The target is a DUF4440 domain-containing protein from the Terrabacteria group, and the binder is a nanobody, with both chains numbered sequentially as shown.

Target sequence: MGGMTGPDRPAAEAPVSDHDRELILGAATDYIESWLDGDAERMARCLHPDLVKRSVDLTDDGPVVDTISRDDMVDATRAGRGRRYERPYDVDLFDAYGDIATVRVWSSVYMDYLHVGRFGDTWRLVNVLWQRRPGR

Starting nanobody: QVQLQESGGGLVQAGGSLRLSCVASGRTSSNDFFVWFRQAPGKERKFVAAIEKGYTNYAESVKGRFTISRDNAKNTVHLQMNSLKPEDTAVYYCHSQRDFGWRQYWGKGTQVTVSS

Predicted complex (target, then binder):
């Protein structure tokens, strides 16, 4: 008849193994490296088919949300849009809970907040919220 | 509010040349990303060439034969197509993605037909 006290912290309630943490970081690394390399197939593998990227774009008429589908991202990668950017980047796993995680990718031009989900034995990106870095 | 208008397509014999133009109007930036795609009947659209801030990239099948360039003064992107082959036959689409945010714009396409 336990159950009077639950986990004190989310990580204790739905822990994520070291192996899965490596896979999460691997998906984020695939995302940024495929972008910089123009490797559309590697990009496609790390993105869930229903992935959506969104940015808040400030226009003269106020902020709007721009939306990019998985296929749009794969096409932009194939077109080499990322190949001209400098390669140093940081990947930081902010939190992982059960089958979901939040990862930050900070590259030369962009700040990306990723939501990564587990699908069977793989982890794939499901959402990205991003903006272009100031002055870049 | 960007509008893209392609021109310069037509019928040409294998080995010949064509120059496609894409005029961008509306709220544009010199840093916008421009791509030429092509689509043959019954096939998926395929990447041809891209340009952003002078950086260019080409599909392997057109390297050395096609050249993308941009005239910033006229907001016009060109695709010089040399040594044309029948497999280059397609509708060619101009595509633009904004520098800030990736709002996307498509032209209506221009037909290129390469006869043997």
């Amino acid at each position: 008849m336990g159950g009077m006290t639950g986990p004190d912290r989310p990580a204790a309630e739905a822990p994520v193994s070291d192996h899965d943490r490596e896979l999460i970081l691997g998906a984020a690394t695939d995302y940024i490296e495929s972008w910089l390399d123009g490797d559309a197939e590697r990009m496609a593998r790390c993105l869930h088919p229903d992935l959506v990227k969104r940015s808040v774009d400030l226009t003269d008429d106020g902020p709007v949300v721009d939306t990019i589908s998985r296929d749009d991202m794969v096409d932009a990668t194939r077109a080499g849009r990322g190949r001209r950017y400098e390669r140093p980047y940081d990947v930081d796993l902010f939190d992982a809970y059960g089958d979901i995680a939040t990862v930050r990718v900070w590259s030369s031009v962009y700040m990306d907040y990723l939501h990564v989900g587990r699908f069977g034995d793989t982890w794939r990106l499901v959402n990205v919220l991003w903006q272009r870095r100031p002055g870049r | 509010q960007v509008q893209l208008q392609e021109s310069g397509g037509g019928l040409v014999q294998a080995g010949g040349s064509l120059r496609l133009s894409c005029v961008a109007s509306g709220r544009t930036s010199s840093n916008d990303f421009f791509v030429w795609f092509r689509q043959a009947p019954g096939k998926e659209r395929k990447f041809v060439a891209a340009i952003e801030k002078g950086y260019t990239n080409y599909a392997e099948s057109v390297k050395g034969r096609f050249t993308i360039s941009r005239d910033n003064a006229k907001n016009t992107v060109h695709l010089q197509m040399n040594s044309l082959k029948p497999e280059d036959t397609a509708v060619y689409y101009c595509h633009s993605q904004r520098d800030f945010g990736w709002r996307q714009y498509w032209g209506k396409g221009t037909q290129v037909t390469v006869s043997s």

Every structure and every outcome below was computed by a model, which judged binding from the predicted interface; nothing was measured in the lab.

Round one made two substitutions together, Y55F in CDR2 and F100Y in CDR3. In terms of binding, the pair was predicted to be an improvement over the starting design, so both were carried forward. Y55 had packed against the target's R84; F55 packed against R83 as well as R84. F100 had packed on the target's R132, and Y100 kept that contact while also touching D57. One plausible reading is that losing a hydroxyl suits a ring lying against arginine side chains, while a more polar ring suits the charged surroundings of position 100. Since the two arrived together, neither can be given the credit.

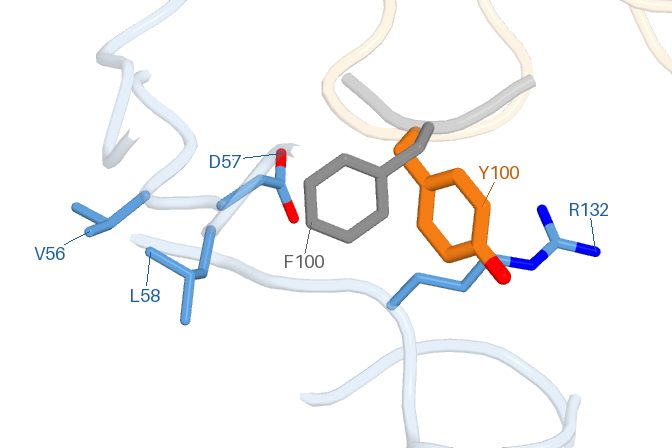
F100Y in close-up, with the old side chain in gray, the new one in orange and the target's V56, D57, L58 and R132 in blue. The close-ups each come from a single predicted structure, whose polar contacts are dashed; some don't hold up in repeat predictions, and the text doesn't count them.

Round two tried E52N, also in CDR2. When introduced into this binder, it was predicted to improve binding to the target, and N52 joined the current lead. This is a surprise on paper, because E52 had formed salt bridges with the target's R81 and R84, and N52 offered only a hydrogen bond to R84 and some packing on it. The neighbors changed too: F33 now packed on R84, F55 on G80 and Q97 on R81. Perhaps the smaller, neutral side chain let those residues sit closer to the target, which would more than repay the lost charge pairing.

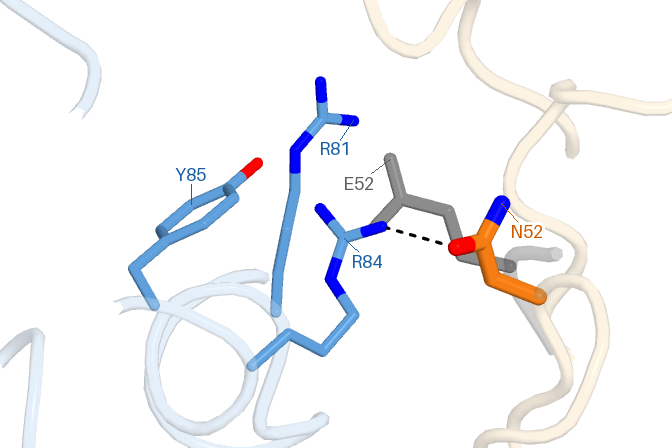
E52N in close-up, with the target's R81, R84 and Y85.

Round three paired N57D, at the end of CDR2, with R98K in CDR3. Predicted affinity, with the current lead as reference, decreased by a large margin, and neither substitution was kept. In the lead, the N57 side chain hydrogen-bonded to the backbone of the target's A79 and to the side chain of R83, while R98 reached R81 through its own backbone. With both changes in place, the model could not settle on a trustworthy arrangement, so there are no new contacts to interpret. An acid near R83 might have looked attractive on charge alone, but this round can't say which of the two changes did the harm.

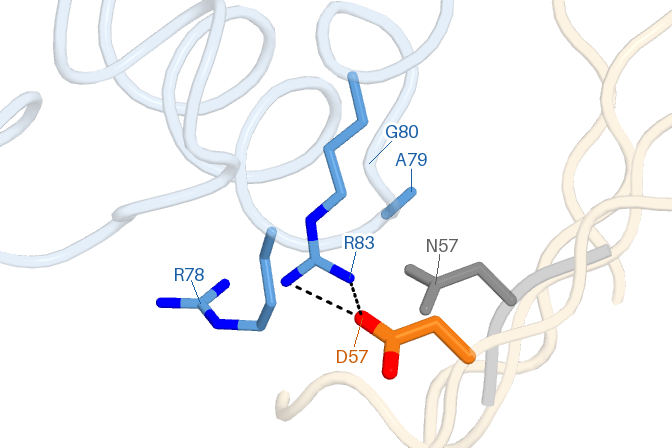
N57D in close-up, with the target's R78, A79, G80 and R83.

Round four returned to the same CDR2 position with N57T alone. The variant showed much poorer predicted binding, and N57 stayed. The contacts at the position itself don't explain this: T57 still hydrogen-bonded to the backbone of A79 and to R83, and it added packing on A79. The differences lay around it. F33 lost its packing on R84, F37 its packing on D75 and F55 its packing on G80, while the binder's K53 was pressed against R84, another positive charge. A likely inference is that threonine's different shape shifted the loop enough to cost more than it kept.

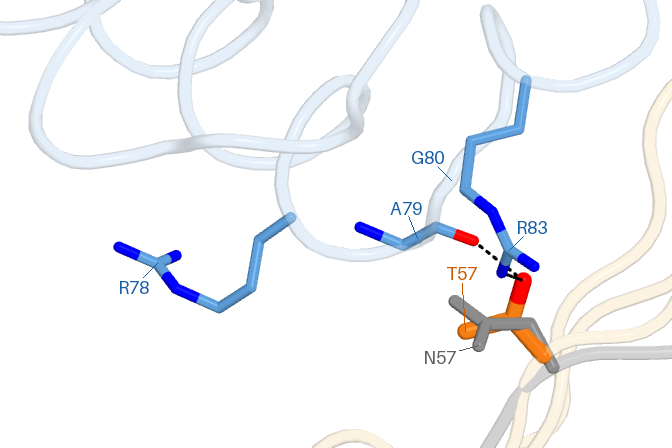
N57T in close-up, with the target's R78, A79, G80 and R83.

Round five moved to CDR1 with R27F. All told, the variant was predicted to bind the target more weakly, and R27 was retained. R27 had formed a salt bridge with the target's D60. F27 made no lasting contact with the target at all, and a little extra packing by Q104 on D72 did not make up for it. The simplest explanation is charge: phenylalanine has none to offer an aspartate.

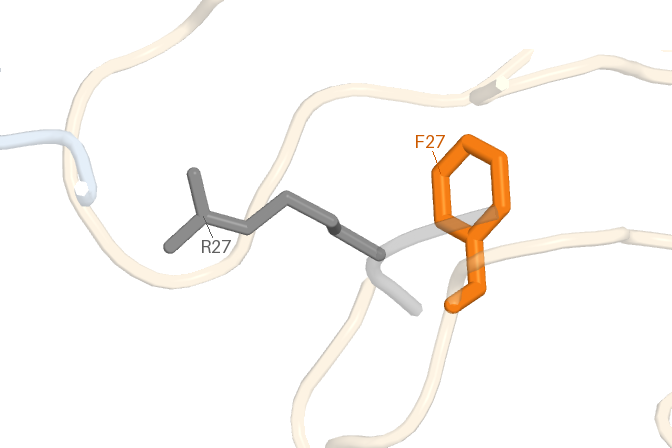
R27F in close-up, with the old binder laid onto the new pose and no target residue near enough to be drawn.

Round six tested Y100T, at one of the CDR3 positions changed in round one. The substitution was predicted to spare affinity for the target, leaving it about where it was, so the current lead kept Y100. Both the tyrosine and the threonine packed on the target's R132, and in the variant the backbone of G101 picked up a hydrogen bond to R81. This suggests that an aromatic ring is not essential here, and that a smaller side chain can do a similar job beside R132.

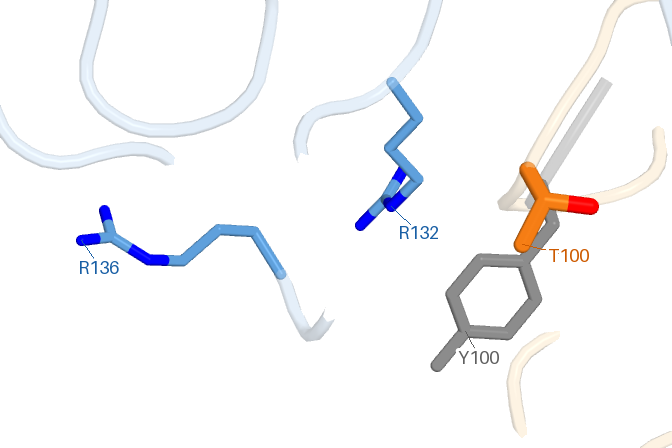
Y100T in close-up, with the target's R132 and R136.

Round seven swapped the CDR2 phenylalanine for a branched aliphatic, F55I. In terms of binding, it was predicted to be a large step backward from the current lead, and F55 stayed. The phenylalanine had packed on the target's G80 and R84, whereas I55 found no steady contact. Both side chains are hydrophobic, so greasiness alone is evidently not enough. The likely difference is the flat aromatic ring, which can pack favorably against an arginine's charged end.

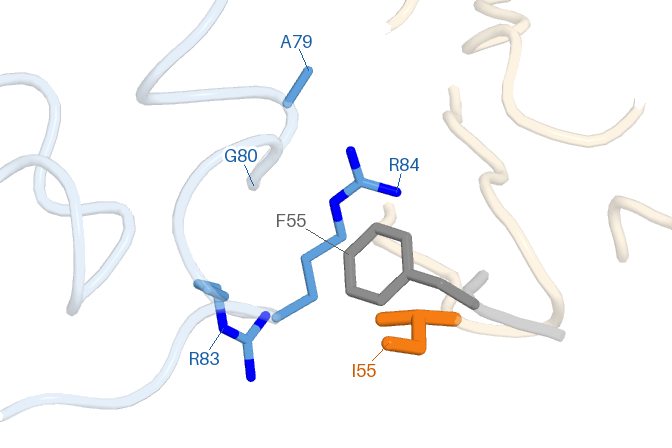
F55I in close-up, with the target's A79, G80, R83 and R84.

Round eight combined F33W in CDR1 with F55V in CDR2. When introduced into this binder, the pair was predicted to impair binding to the target severely, and neither was adopted. F33 had packed on the target's A79, R81 and R84, next to the patch on G80 and R84 covered by F55. With both replaced, no reliable pose emerged. Valine gives up the ring at position 55, and tryptophan may be too bulky for the space at 33, but the two effects can't be separated here.

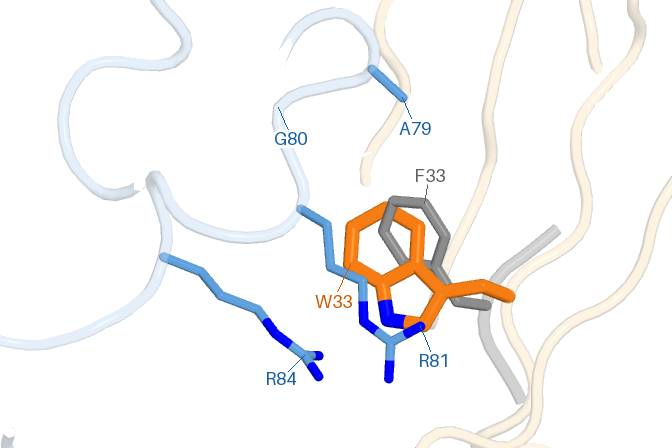
F33W in close-up, with the target's A79, G80, R81 and R84.

Round nine put a longer acid at the end of CDR2, N57E, on its own. Predicted affinity, against the current lead, decreased sharply, and N57 was kept. The asparagine's hydrogen bonds to the A79 backbone and to R83 had no dependable replacement, because the model gave no clear placement for the variant. The inference is that a negative charge near R83 does not make up for losing asparagine's compact, neutral amide, which can both donate and accept hydrogen bonds.

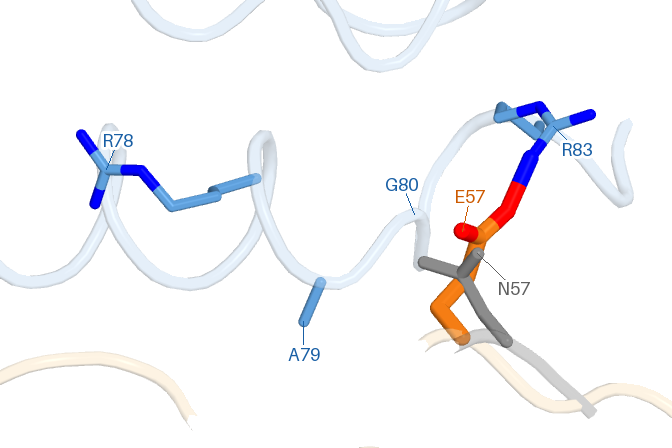
N57E in close-up, with the target's R78, A79, G80 and R83.

Round ten turned to the start of the CDR3 contacts with Q97T. The variant showed better predicted binding, and T97 became part of the current lead. Q97 had both hydrogen-bonded to the target's R81 and packed against it; T97 kept the hydrogen bond and dropped the packing. The contact list therefore offers no obvious source for the gain. One possibility is that a shorter side chain makes the same polar contact with less flexibility to give up on binding.

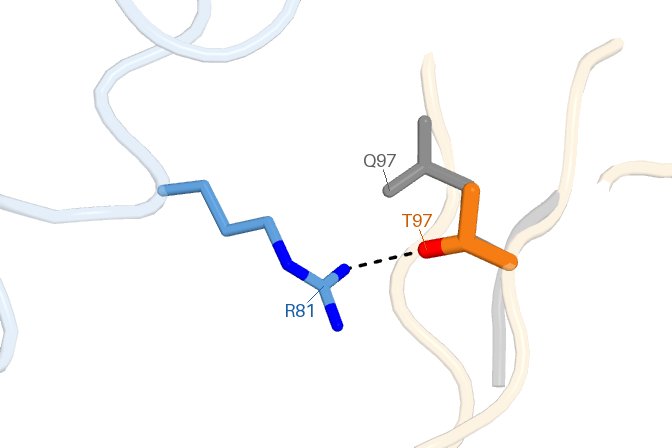
Q97T in close-up, with the target's R81.

Round eleven paired F33L in CDR1 with F55Y in CDR2, the latter restoring the starting residue. All told, the double variant was predicted to bind the target far more weakly, and both phenylalanines stayed. L33 packed on the target's A76, A79 and R81 but no longer on R84. Y55 held on to R84 but lost G80 and R83. Further off, the binder's R45 lost its salt bridge with D75, and N57 lost its hydrogen bonds to A79 and R83; new packing by A50 on A79 was small compensation. Leucine lacks a ring to set against the arginines, which may be part of the problem, though the blame can't be divided between the two changes.

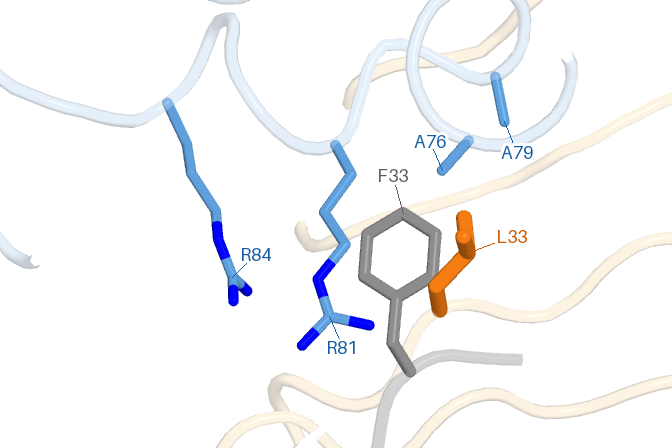
F33L in close-up, with the target's A76, A79, R81 and R84.

Round twelve tried Q104R, at the far end of the CDR3 contacts. The mutation was predicted to compromise affinity for the target, so Q104 remained. Locally it looked like a good trade: Q104 had a hydrogen bond to the target's D72, while R104 formed a salt bridge with D72 and hydrogen-bonded to the backbone of T67. Elsewhere, however, T97 exchanged its hydrogen bond to R81 for mere packing. That loss may account for some of the drop, but the contacts don't fully explain it.

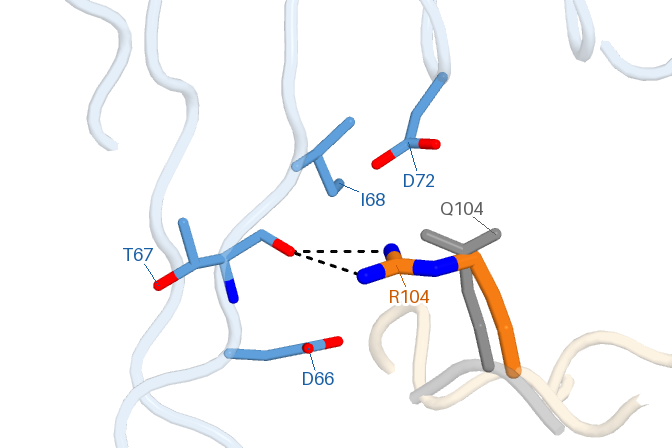
Q104R in close-up, with the target's D66, T67, I68 and D72.

Round thirteen placed an acid at the recently changed CDR3 position, T97E. In terms of binding, it was predicted to be a step far backward from the current lead, and T97 was kept. On paper E97 did everything asked of it, swapping a hydrogen bond to the target's R81 for a salt bridge, while the backbone of D99 added a hydrogen bond to the same arginine. The contacts do not explain the result. A cautious guess is that freeing the charged glutamate of water costs more than the salt bridge returns.

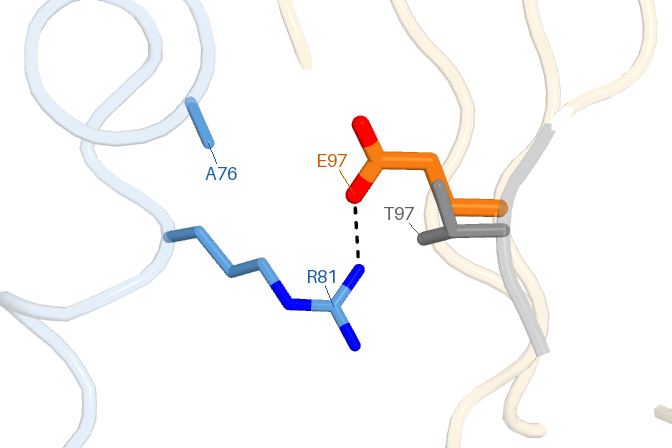
T97E in close-up, with the target's A76 and R81.

Round fourteen tested F33E in CDR1. When introduced into this binder, it was predicted to impair binding to the target badly, and F33 stayed in place. The phenylalanine had packed on A79, R81 and R84; with glutamate there, the model found no convincing pose. Two of those three neighbors are arginines, so an acid might seem welcome, but it brings no greasy surface to lay against A79 or the arginines' carbon chains. That loss is the probable reason.

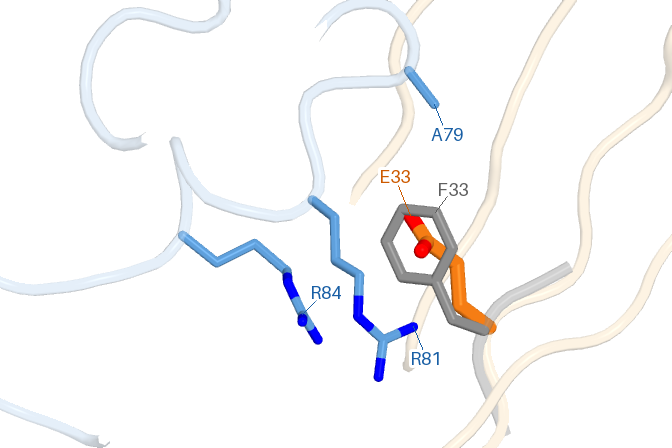
F33E in close-up, with the variant laid onto the earlier design's pose beside the target's A79, R81 and R84.

Round fifteen combined N57H in CDR2 with Q104R in CDR3. Predicted affinity, relative to the current lead, decreased, and neither change was taken up. N57 had been hydrogen-bonding to the backbone of the target's R78 and A79 and to R83. H57 kept the bonds to R78 and R83 but only packed on A79. R104 again paired with D72 and reached the T67 backbone, and T97 again lost its hydrogen bond to R81. Because Q104R alone had already been predicted to weaken binding, this round neither convicts nor clears the histidine.

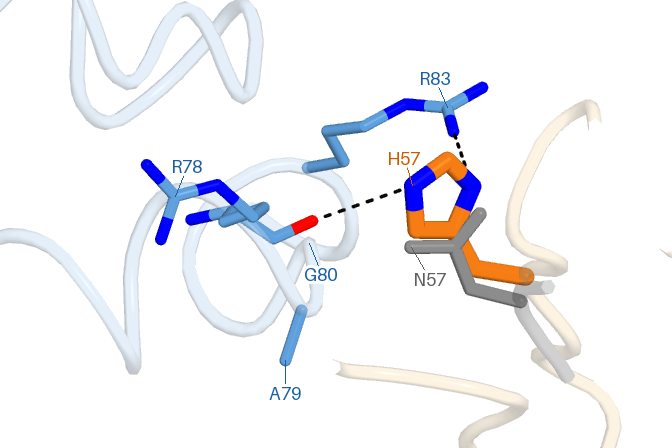
N57H in close-up, with the target's R78, A79, G80 and R83.

Round sixteen joined F33T in CDR1 with Y100S in CDR3. The variant showed much poorer predicted binding, and the current lead stood. T33 made only glancing contact with A79, R81 and R84, and S100 did little more with R81 and R132. R45 lost its salt bridge with D75, F47 its packing on A79 and N57 its hydrogen bond to the A79 backbone. New backbone hydrogen bonds from N31 to R84 and from D99 to R81 did not rescue it. As Y100T had been tolerated, the loss of the ring at 33 is the likelier culprit, though serine was never tried alone.

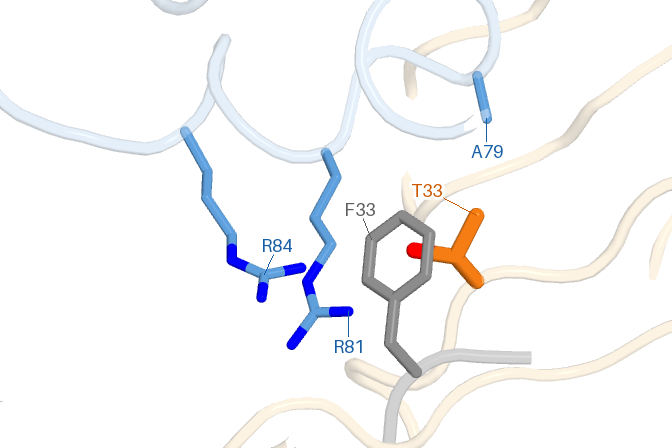
F33T in close-up, with the target's A79, R81 and R84.

The best design overall is therefore the lead from round ten, carrying E52N, Y55F, Q97T and F100Y, and it is predicted to bind far better than the starting nanobody.

Final nanobody: QVQLQESGGGLVQAGGSLRLSCVASGRTSSNDFFVWFRQAPGKERKFVAAINKGFTNYAESVKGRFTISRDNAKNTVHLQMNSLKPEDTAVYYCHSTRDYGWRQYWGKGTQVTVSS

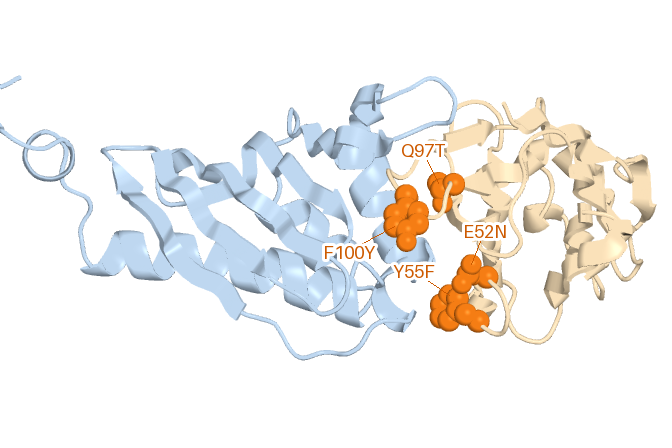
The whole final complex, with the target in pale blue, the binder in pale orange and the side chains that differ from the start as orange spheres.

What the predictions favor is a binder that meets this target's arginine-rich surface with rings and compact polar groups rather than with added acids. Position 55 wants an aromatic side chain against G80, R83 and R84; isoleucine failed there alone, and valine failed in company. Position 33 also appears to want phenylalanine: glutamate failed by itself, while tryptophan, leucine and threonine all failed alongside other changes. Position 57 favors asparagine, whose side chain bonds to the target's backbone and to R83; threonine and glutamate each failed alone, and aspartate and histidine remain less certain.

Small, neutral, polar residues did best at 52 and 97, where asparagine and threonine were predicted to beat glutamate despite its salt bridges to arginine. Position 27 should keep its positive charge for D60, and 104 should stay glutamine, even though arginine can pair with D72. Position 100 is more forgiving, accepting tyrosine or threonine beside R132. W102, which fills a largely hydrophobic patch around W35, I68 and W130, and the charged pairs that D99 makes with R132 and R103 with D66, were never varied; they look worth preserving, but that is untested even in the model. The main thing to avoid is judging a substitution by the one contact it adds, since several that gained a salt bridge or kept their hydrogen bonds were still predicted to weaken the interface as a whole.